Side-chain replacements in a nanobody against a RelE/StbE toxin

The site on this RelE/StbE replicon stabilization toxin from Gammaproteobacteria is largely helical, with leucines and alanines lying among glutamines and charged residues. A binder must cover the nonpolar patches while giving the polar groups between them suitable partners. Every structure and binding effect here is a computed estimate, not a measurement.

Target: MYKLTYKKSALKALQKIPKAQALKMHQELTAMAQAPYAYKGDWKPMKGQPFWRLRRGSYRAICSIDNGELVVLVLKVGARGDVYK

Starting nanobody: QVQLVESGGGLVQPGGSLRLSCAASGITFSESIMGWYRQAPGKQRELVARSFAFHPPIYADSVKGRFTISRDNDKSTVYLQMNSLKPEDTAVYYCNIEYLNLRGAPVIYSWGQGTQVTVSS

Co-folded model of the target and the binder:
């Protein structure tokens, strides 16, 4: 089980989206943090970067995994390609 | 103020069944993450099951297929149906609750007092 934390900017982003979507994203991140290397959702390593991406509908969470901690670095809205522009 | 009350523990023979209940008050229950944890003497508290509002339940490998977590939003209660009980399931069982506050930050409330489950011949 990994400790789930949010960077300040990601927490602010979570607080700005509709409450129902924030609840859904948080609950999926919490479930994934139980066993991030075995999670079966839309959770993938990012090519060429030391980060992982969770997709839930139009929302994306960019995370790092290290030392028993899962850190949400960025929370974004938009198409997959738009997240990297 | 959030309050959690566990009940339904007891003494059963191996192979028996119990249903644990955890009644919650003082929060929006239907949006909460509810969990059952257990602690045997001399061991650390371990996850048994988690119920989510927006995700399928999660179980510890040791209880998969034997235990089922469920919730009744109208009664603000989470249940743990425990079947095919084994001596290694002997522990104090605790529930906990988590929800997001109005600012969208996670808030985790503490444990109830627990309910004892003892499985022995």
């Amino acid at each position: 089980m990994y400790k789930l934390t949010y960077k300040k900017s990601a927490l602010k982003a979570l607080q700005k989206i509709p409450k129902a979507q924030a609840l859904k994203m948080h609950q999926e991140l919490t479930a994934m943090a139980q066993a991030p290397y075995a999670y079966k959702g839309d959770w993938k390593p990012m090519k060429g970067q030391p980060f992982w991406r969770l997709r839930r509908g139009s929302y994306r969470a960019i995370c790092s995994i290290d030392n028993g901690e899962l850190v949400v670095l960025v929370l974004k809205v938009g198409a997959r390609g738009d997240v990297y522009k | 103020q959030v309050q959690l009350v566990e009940s339904g523990g007891g003494l059963v023979q191996p192979g028996g069944s119990l249903r644990l209940s955890c009644a919650a008050s003082g929060i929006t229950f239907s949006e909460s993450i509810m969990g059952w944890y257990r602690q045997a003497p001399g061991k650390q508290r371990e996850l048994v099951a988690r119920s989510f509002a927006f995700h399928p339940p999660i179980y510890a490998d040791s209880v998969k297929g034997r235990f089922t977590i469920s919730r009744d939003n109208d009664k603000s209660t989470v249940y743990l149906q425990m079947n095919s009980l084994k001596p290694e399931d002997t522990a104090v069982y605790y529930c906990n609750i988590e929800y997001l506050n109005l600012r969208g930050a996670p808030v985790i409330y503490s444990w109830g007092q627990g309910t004892q489950v003892t499985v022995s011949s």

Numbering is sequential along each chain, with no antibody scheme. Replaced residues always belong to the binder, and the residues they touch to the target. Each step is compared with the parent sequence, the best design up to that point.

The first step combines Phe52 to Asp and Phe54 to Val in CDR2 with Glu98 to Tyr in CDR3. Phe52 rests on Gln27, Thr30 and Ala31, Phe54 covers Leu23 and Lys24, and Glu98 hydrogen-bonds to His26. Modelled with the target, the variant is seemingly a weaker binder. It has no reliable pose, perhaps because aromatic cover and a polar partner disappear together.

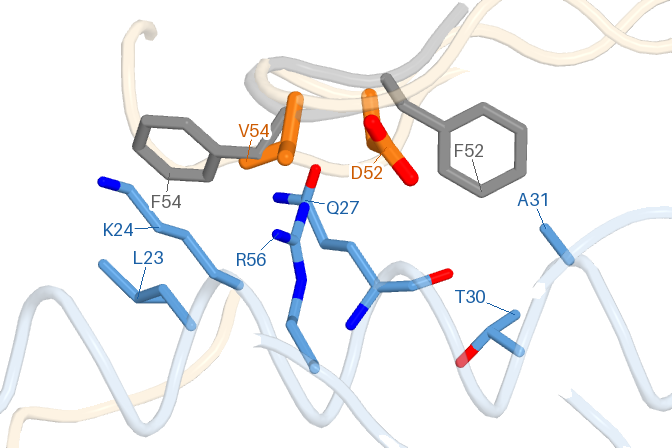
Phe52 to Asp and Phe54 to Val, overlaid on the parent pose near Leu23, Lys24, Gln27, Thr30 and Ala31, with old side chains gray, new ones orange and target residues blue. Here and below, any dashes link polar atoms that lie close in one sampled model; the discussion ignores those that don't recur across predictions.

Next come Glu31 to Ser, Arg50 to Lys and Phe52 to Tyr. Glu31 in CDR1 forms a salt bridge with Lys19 and lies against Leu23, while Arg50 in CDR2 grazes Thr30 and Gln34. According to the prediction, this variant binds worse than the parent sequence. Its placement is uncertain. Serine cannot keep the salt bridge, though the other replacements may also contribute.

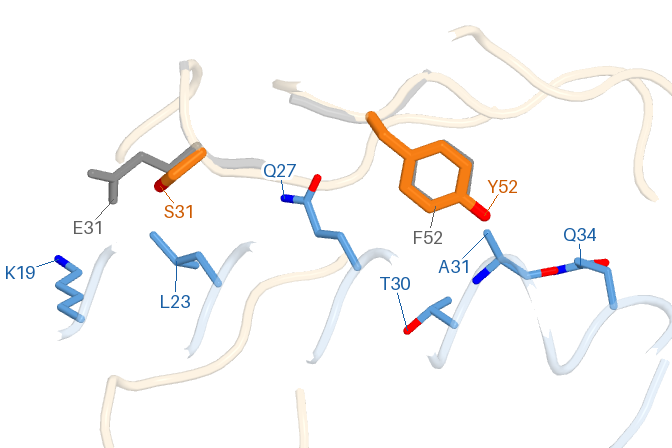
Glu31 to Ser and Phe52 to Tyr, overlaid on the parent pose near Lys19, Leu23, Gln27 and Ala31.

His55 to Arg alters a CDR2 residue that touches Ala31 and hydrogen-bonds to Tyr39. With this replacement, the binder is expected to hold the target more loosely. No dependable complex emerges, so the contacts offer no explanation.

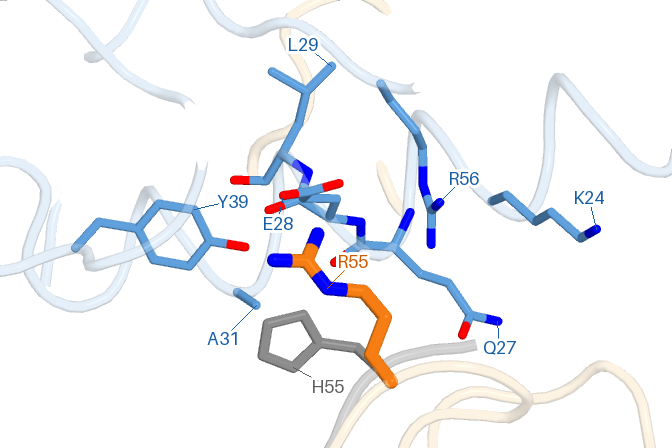
His55 to Arg, overlaid on the parent pose near Glu28, Ala31 and Tyr39.

Arg50 to Asn and Phe52 to His accompany Leu100 to Arg, at a CDR3 position seated against Ala22, Leu23 and His26. Introduced into the parent sequence, they produce a predicted loss in binding. The model cannot settle on a pose, and putting polar groups at two nonpolar contacts is a plausible cause.

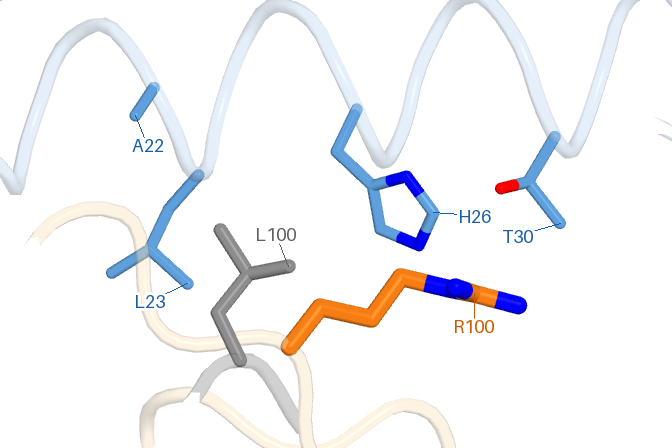
Leu100 to Arg, overlaid on the parent pose near Ala22, Leu23 and His26.

The following step makes Ser32 to Asp, Ile33 to Val and Ile58 to Leu. In CDR1, Ser32 brushes Gln27 and Ile33 presses on Gln27 and Thr30; Ile58 in CDR2 meets Ala31 and Gln34. If these are introduced, binding is predicted to weaken. The pose is unresolved, and the added charge or the shorter side chain at 33 could be responsible.

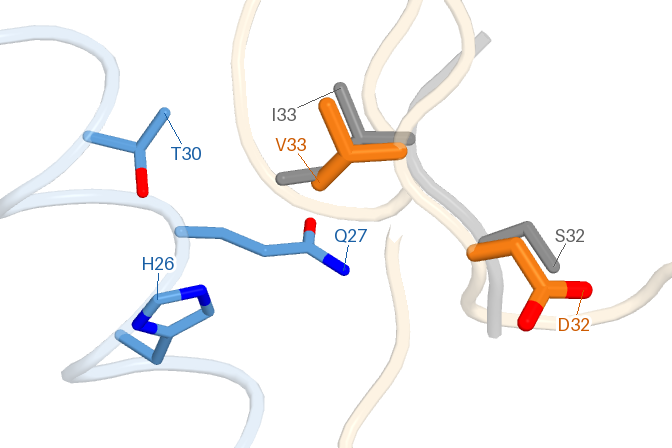
Ser32 to Asp and Ile33 to Val near His26, Gln27 and Thr30.

His55 to Leu puts a hydrocarbon in place of the ring beside Ala31 and Tyr39. The modelled variant appears to be a weaker binder, with no trustworthy pose. Leucine offers neither a hydrogen bond nor a charge, which may matter at this partly polar spot.

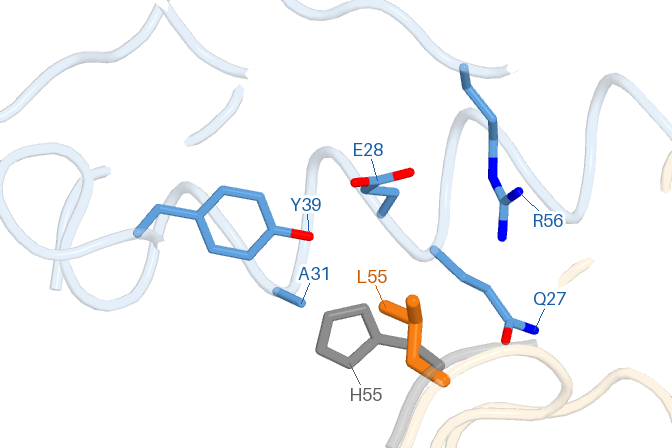
His55 to Leu, overlaid on the parent pose near Glu28, Ala31 and Tyr39.

Ala53 to Pro changes a CDR2 residue whose backbone hydrogen-bonds to Gln27. The prediction has it binding worse than the parent sequence. Its position on the target is unclear, but proline lacks an amide hydrogen and restricts the backbone, either of which could disrupt that bond.

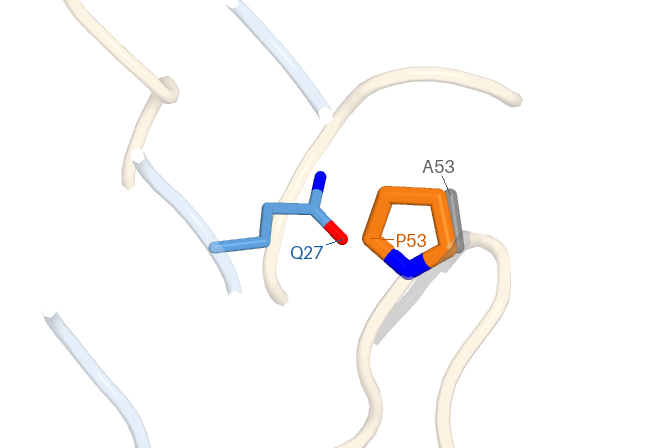
Ala53 to Pro, overlaid on the parent pose beside Gln27.

Glu31 to Tyr and Ile33 to His join Gly104 to Leu in CDR3. Glu31 pairs with Lys19, Ile33 contacts Gln27 and Thr30, and Gly104 skims Leu14 and Gln15. So altered, the binder is expected to bind more loosely. No clear pose results; the missing salt bridge and the added bulk are both candidate causes.

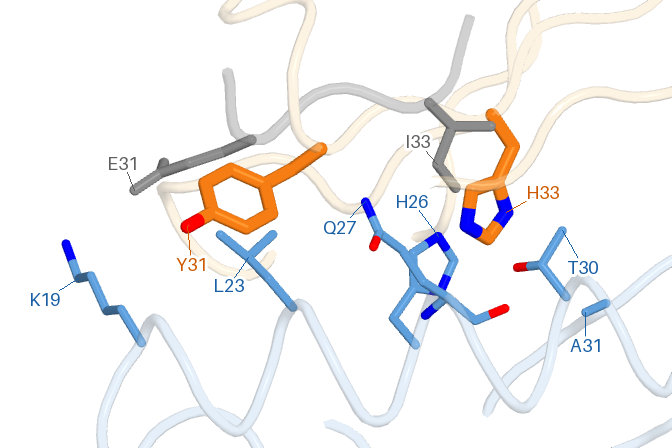
Glu31 to Tyr and Ile33 to His near Lys19, Leu23, Gln27 and Thr30.

Arg50 to Phe, Phe54 to Glu and Leu100 to Ile change a marginal contact and the two hydrophobic residues lying against Leu23. Together they produce a computed loss in binding and no definite pose. Glutamate probably covers Leu23 poorly, although its effect is not isolated.

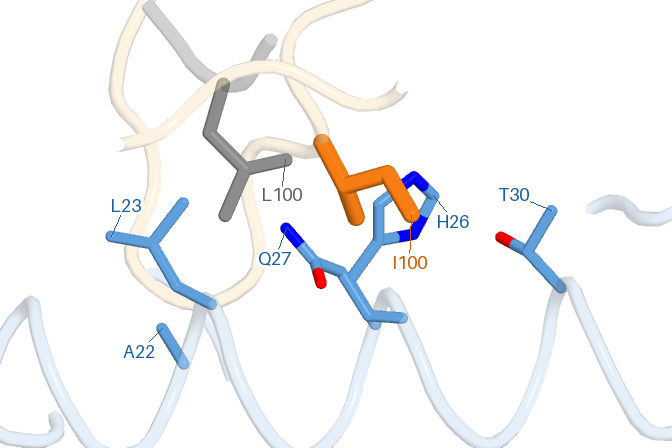
Leu100 to Ile, overlaid on the parent pose near Ala22, Leu23 and His26.

Ile58 to Leu is now made alone, at the contact with Ala31 and Gln34. If it is introduced, binding is predicted to improve, and the variant becomes the parent sequence. Leucine keeps the same partners, so the contacts do not explain the gain, though its different branching may fit better. The earlier loss in a variant containing it probably came from Asp32, Val33 or both.

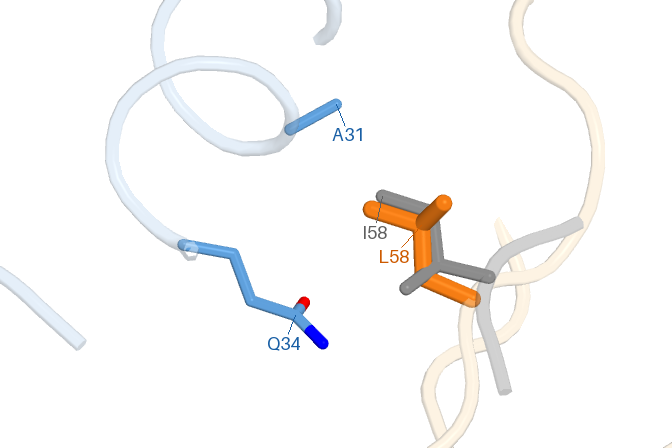
Ile58 to Leu beside Ala31 and Gln34.

Phe52 to Trp enlarges the ring that now sits on Thr30 and Ala31. In the modelled complex, the variant is seemingly a far weaker binder. It cannot be placed reliably, which suggests that the space against the helix suits a phenyl ring but not an indole.

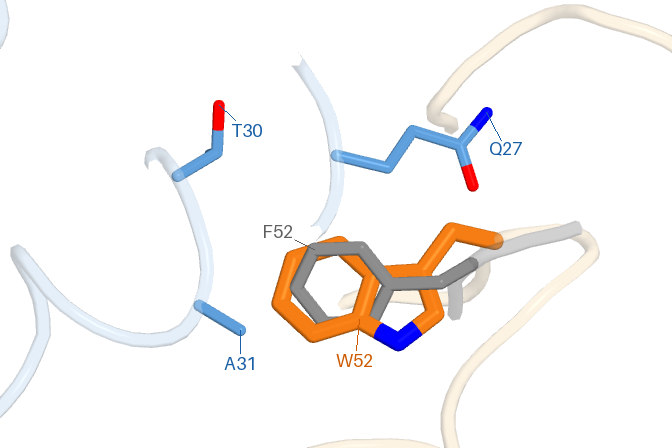
Phe52 to Trp near Gln27, Thr30 and Ala31.

Phe52 to Ile, Leu58 to Thr and Leu100 to Phe reshape hydrophobic contacts along the helix from Ala22 to Gln34. According to the prediction, the variant binds far worse than the parent sequence. Its pose is undetermined. Shape may matter as much as hydrophobicity, but no single replacement can be blamed.

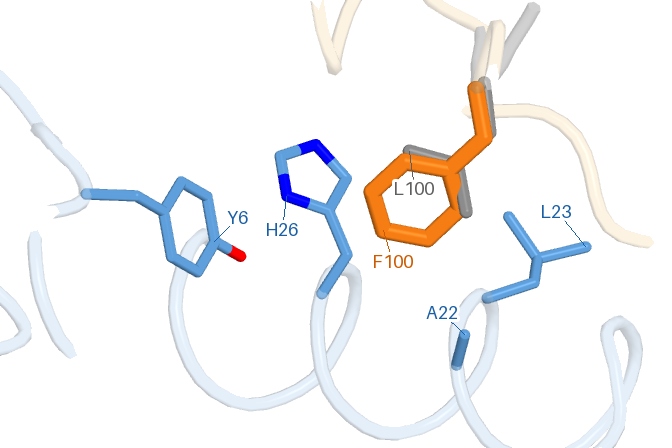
Leu100 to Phe near Tyr6, Ala22, Leu23 and His26.

Ile33 to Leu, Glu98 to Pro and Leu100 to Thr affect the residues facing Gln27, Thr30, His26 and their neighbours. With all three, the binder is expected to bind much more loosely, and no convincing complex forms. Proline removes the carboxylate that bonds to His26 and may distort CDR3, while threonine offers less nonpolar surface.

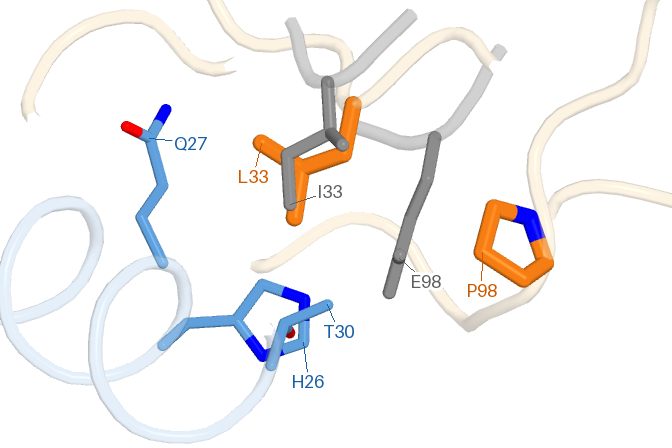
Ile33 to Leu and Glu98 to Pro near His26, Gln27 and Thr30.

Arg50 to Gln shortens and neutralizes a side chain in only glancing contact with Met1, Thr30 and Gln34. Introduced into the parent sequence, it produces a predicted gain in binding and is carried forward. Gln50 hydrogen-bonds to Gln34, and the binder's Leu100 and Pro106 reach Leu14 and Leu11 respectively, while its Leu47 leaves Met1. A well-matched amide probably serves better here than a long, charged side chain with no firm partner.

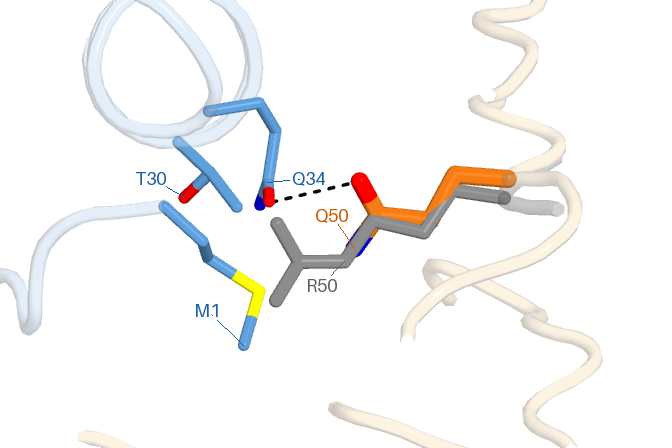
Arg50 to Gln near Met1, Thr30 and Gln34.

Phe54 to Tyr adds a hydroxyl to the ring on Leu23 and Lys24, at a residue whose backbone bonds to Gln27. With this replacement, predicted binding stays about the same, and the parent sequence is retained. Tyrosine keeps those contacts and also leans on Gln27, so the ring seems to be what counts.

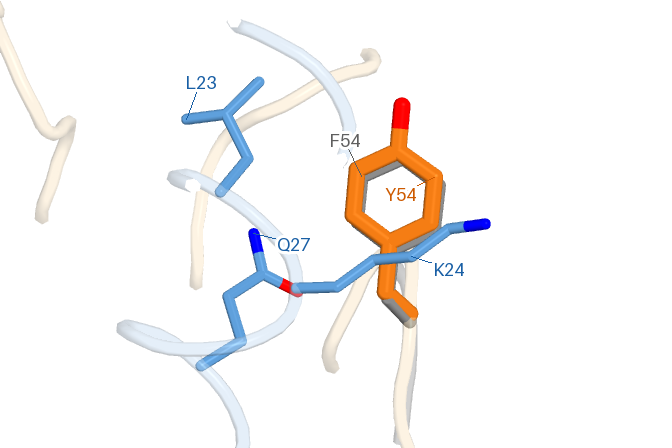
Phe54 to Tyr near Leu23, Lys24 and Gln27.

Ala53 to Pro is tested in the current parent sequence, where Ala53 still bonds to Gln27 through its backbone. The modelled variant is seemingly a weaker binder. Proline only grazes Gln27, the binder's Glu31 loses its own backbone bond to that residue, and its Pro106 slips off Leu11. The disturbance apparently spreads beyond CDR2.

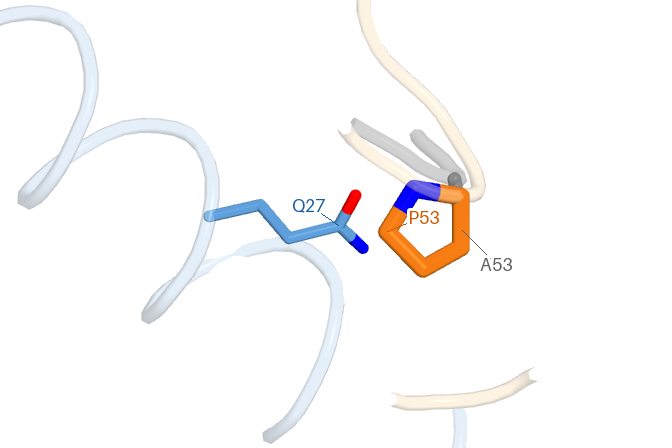
Ala53 to Pro beside Gln27.

His55 to Val replaces a residue now resting on Glu28 and Ala31 and hydrogen-bonded to Tyr39. The prediction has it binding far worse than the parent sequence, without a credible pose. Like leucine, valine has nothing polar to offer these neighbours, which may explain both results.

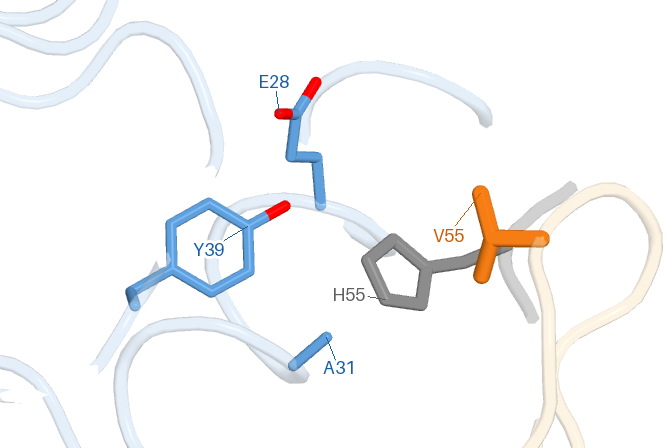
His55 to Val, overlaid on the parent pose near Glu28, Ala31 and Tyr39.

Ile33 to Val comes with Leu100 to Ala and Leu102 to Ile. Ile33 meets Gln27 and Thr30; in CDR3, Leu100 covers Leu14, Ala22, Leu23 and His26, and Leu102 touches Leu14, Gln15, Lys19 and Ala22. Once these are made, the binder is expected to bind far more loosely. The pose is indeterminate, plausibly because shorter or differently branched side chains leave gaps.

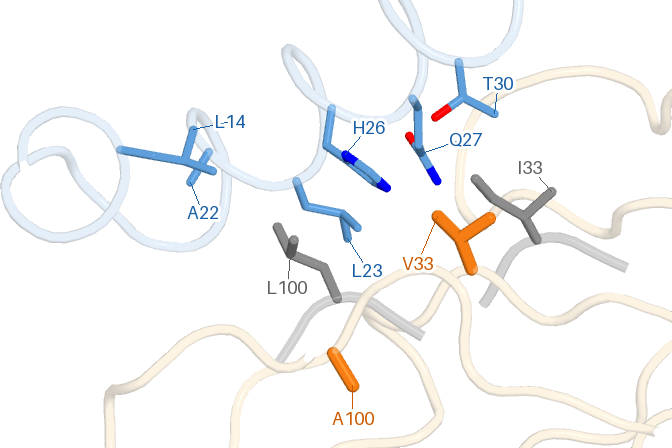
Ile33 to Val and Leu100 to Ala near Leu14, Ala22, Leu23, His26, Gln27 and Thr30.

His55 to Arg is combined with Gly104 to Pro and Pro106 to Gly. His55 contacts Glu28, Ala31 and Tyr39, Gly104 brushes Gln15, and Pro106 lies on Leu11. Together they produce a predicted gain in binding, and all three are kept. Arg55 trades the Tyr39 bond for a salt bridge with Glu28. Pro104 has no steady contact and Gly106 only skims Leu11, but the binder's Ala105 now settles on Leu11 and Gln15, and its Glu98 gains a hydrogen bond to Thr30. Charge pairing and a reshaped CDR3 may both help, but since Arg55 alone fared worse in the starting sequence, it cannot take sole credit.

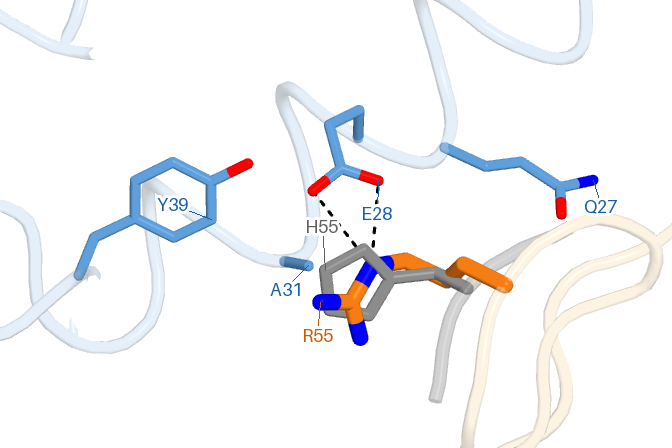
His55 to Arg near Gln27, Glu28, Ala31 and Tyr39.

This variant is the best overall, carrying Arg50 to Gln, His55 to Arg, Ile58 to Leu, Gly104 to Pro and Pro106 to Gly. It is predicted to bind far better than the starting nanobody, with moderate confidence in the modelled interface.

Final sequence: QVQLVESGGGLVQPGGSLRLSCAASGITFSESIMGWYRQAPGKQRELVAQSFAFRPPLYADSVKGRFTISRDNDKSTVYLQMNSLKPEDTAVYYCNIEYLNLRPAGVIYSWGQGTQVTVSS

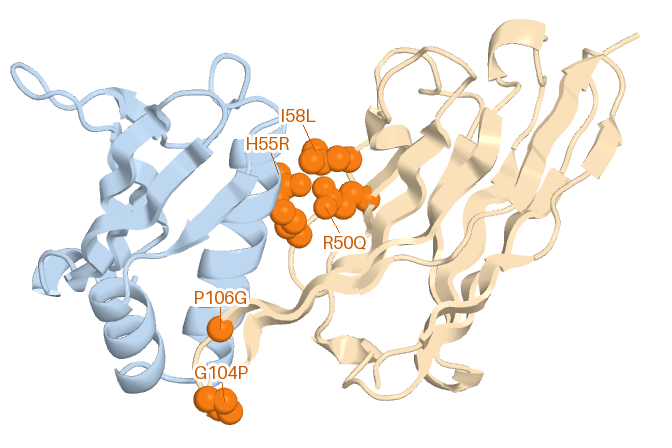
The final complex, with the target pale blue, the binder pale orange and side chains that differ from the start as orange spheres.

The predictions favor closely fitted nonpolar side chains along the target's helices: Phe52 on Thr30 and Ala31, Phe or Tyr at 54 on Leu23 and Lys24, and Leu58 on Ala31 and Gln34. The binder's Ile33, Leu100 and Leu102 extend this cover, although they were replaced only in combinations.

Around this core, the models favor matched polar partners: Glu31 for the target's Lys19, Glu98 for His26 and Thr30, Gln50 for Gln34 and, alongside Pro104 and Gly106, Arg55 for Glu28. The target's Gln27 bonds to the binder backbone at 31, 53 and 54, an arrangement worth preserving. The clearest things to avoid, as predicted, are proline at 53, tryptophan at 52 and leucine or valine at 55.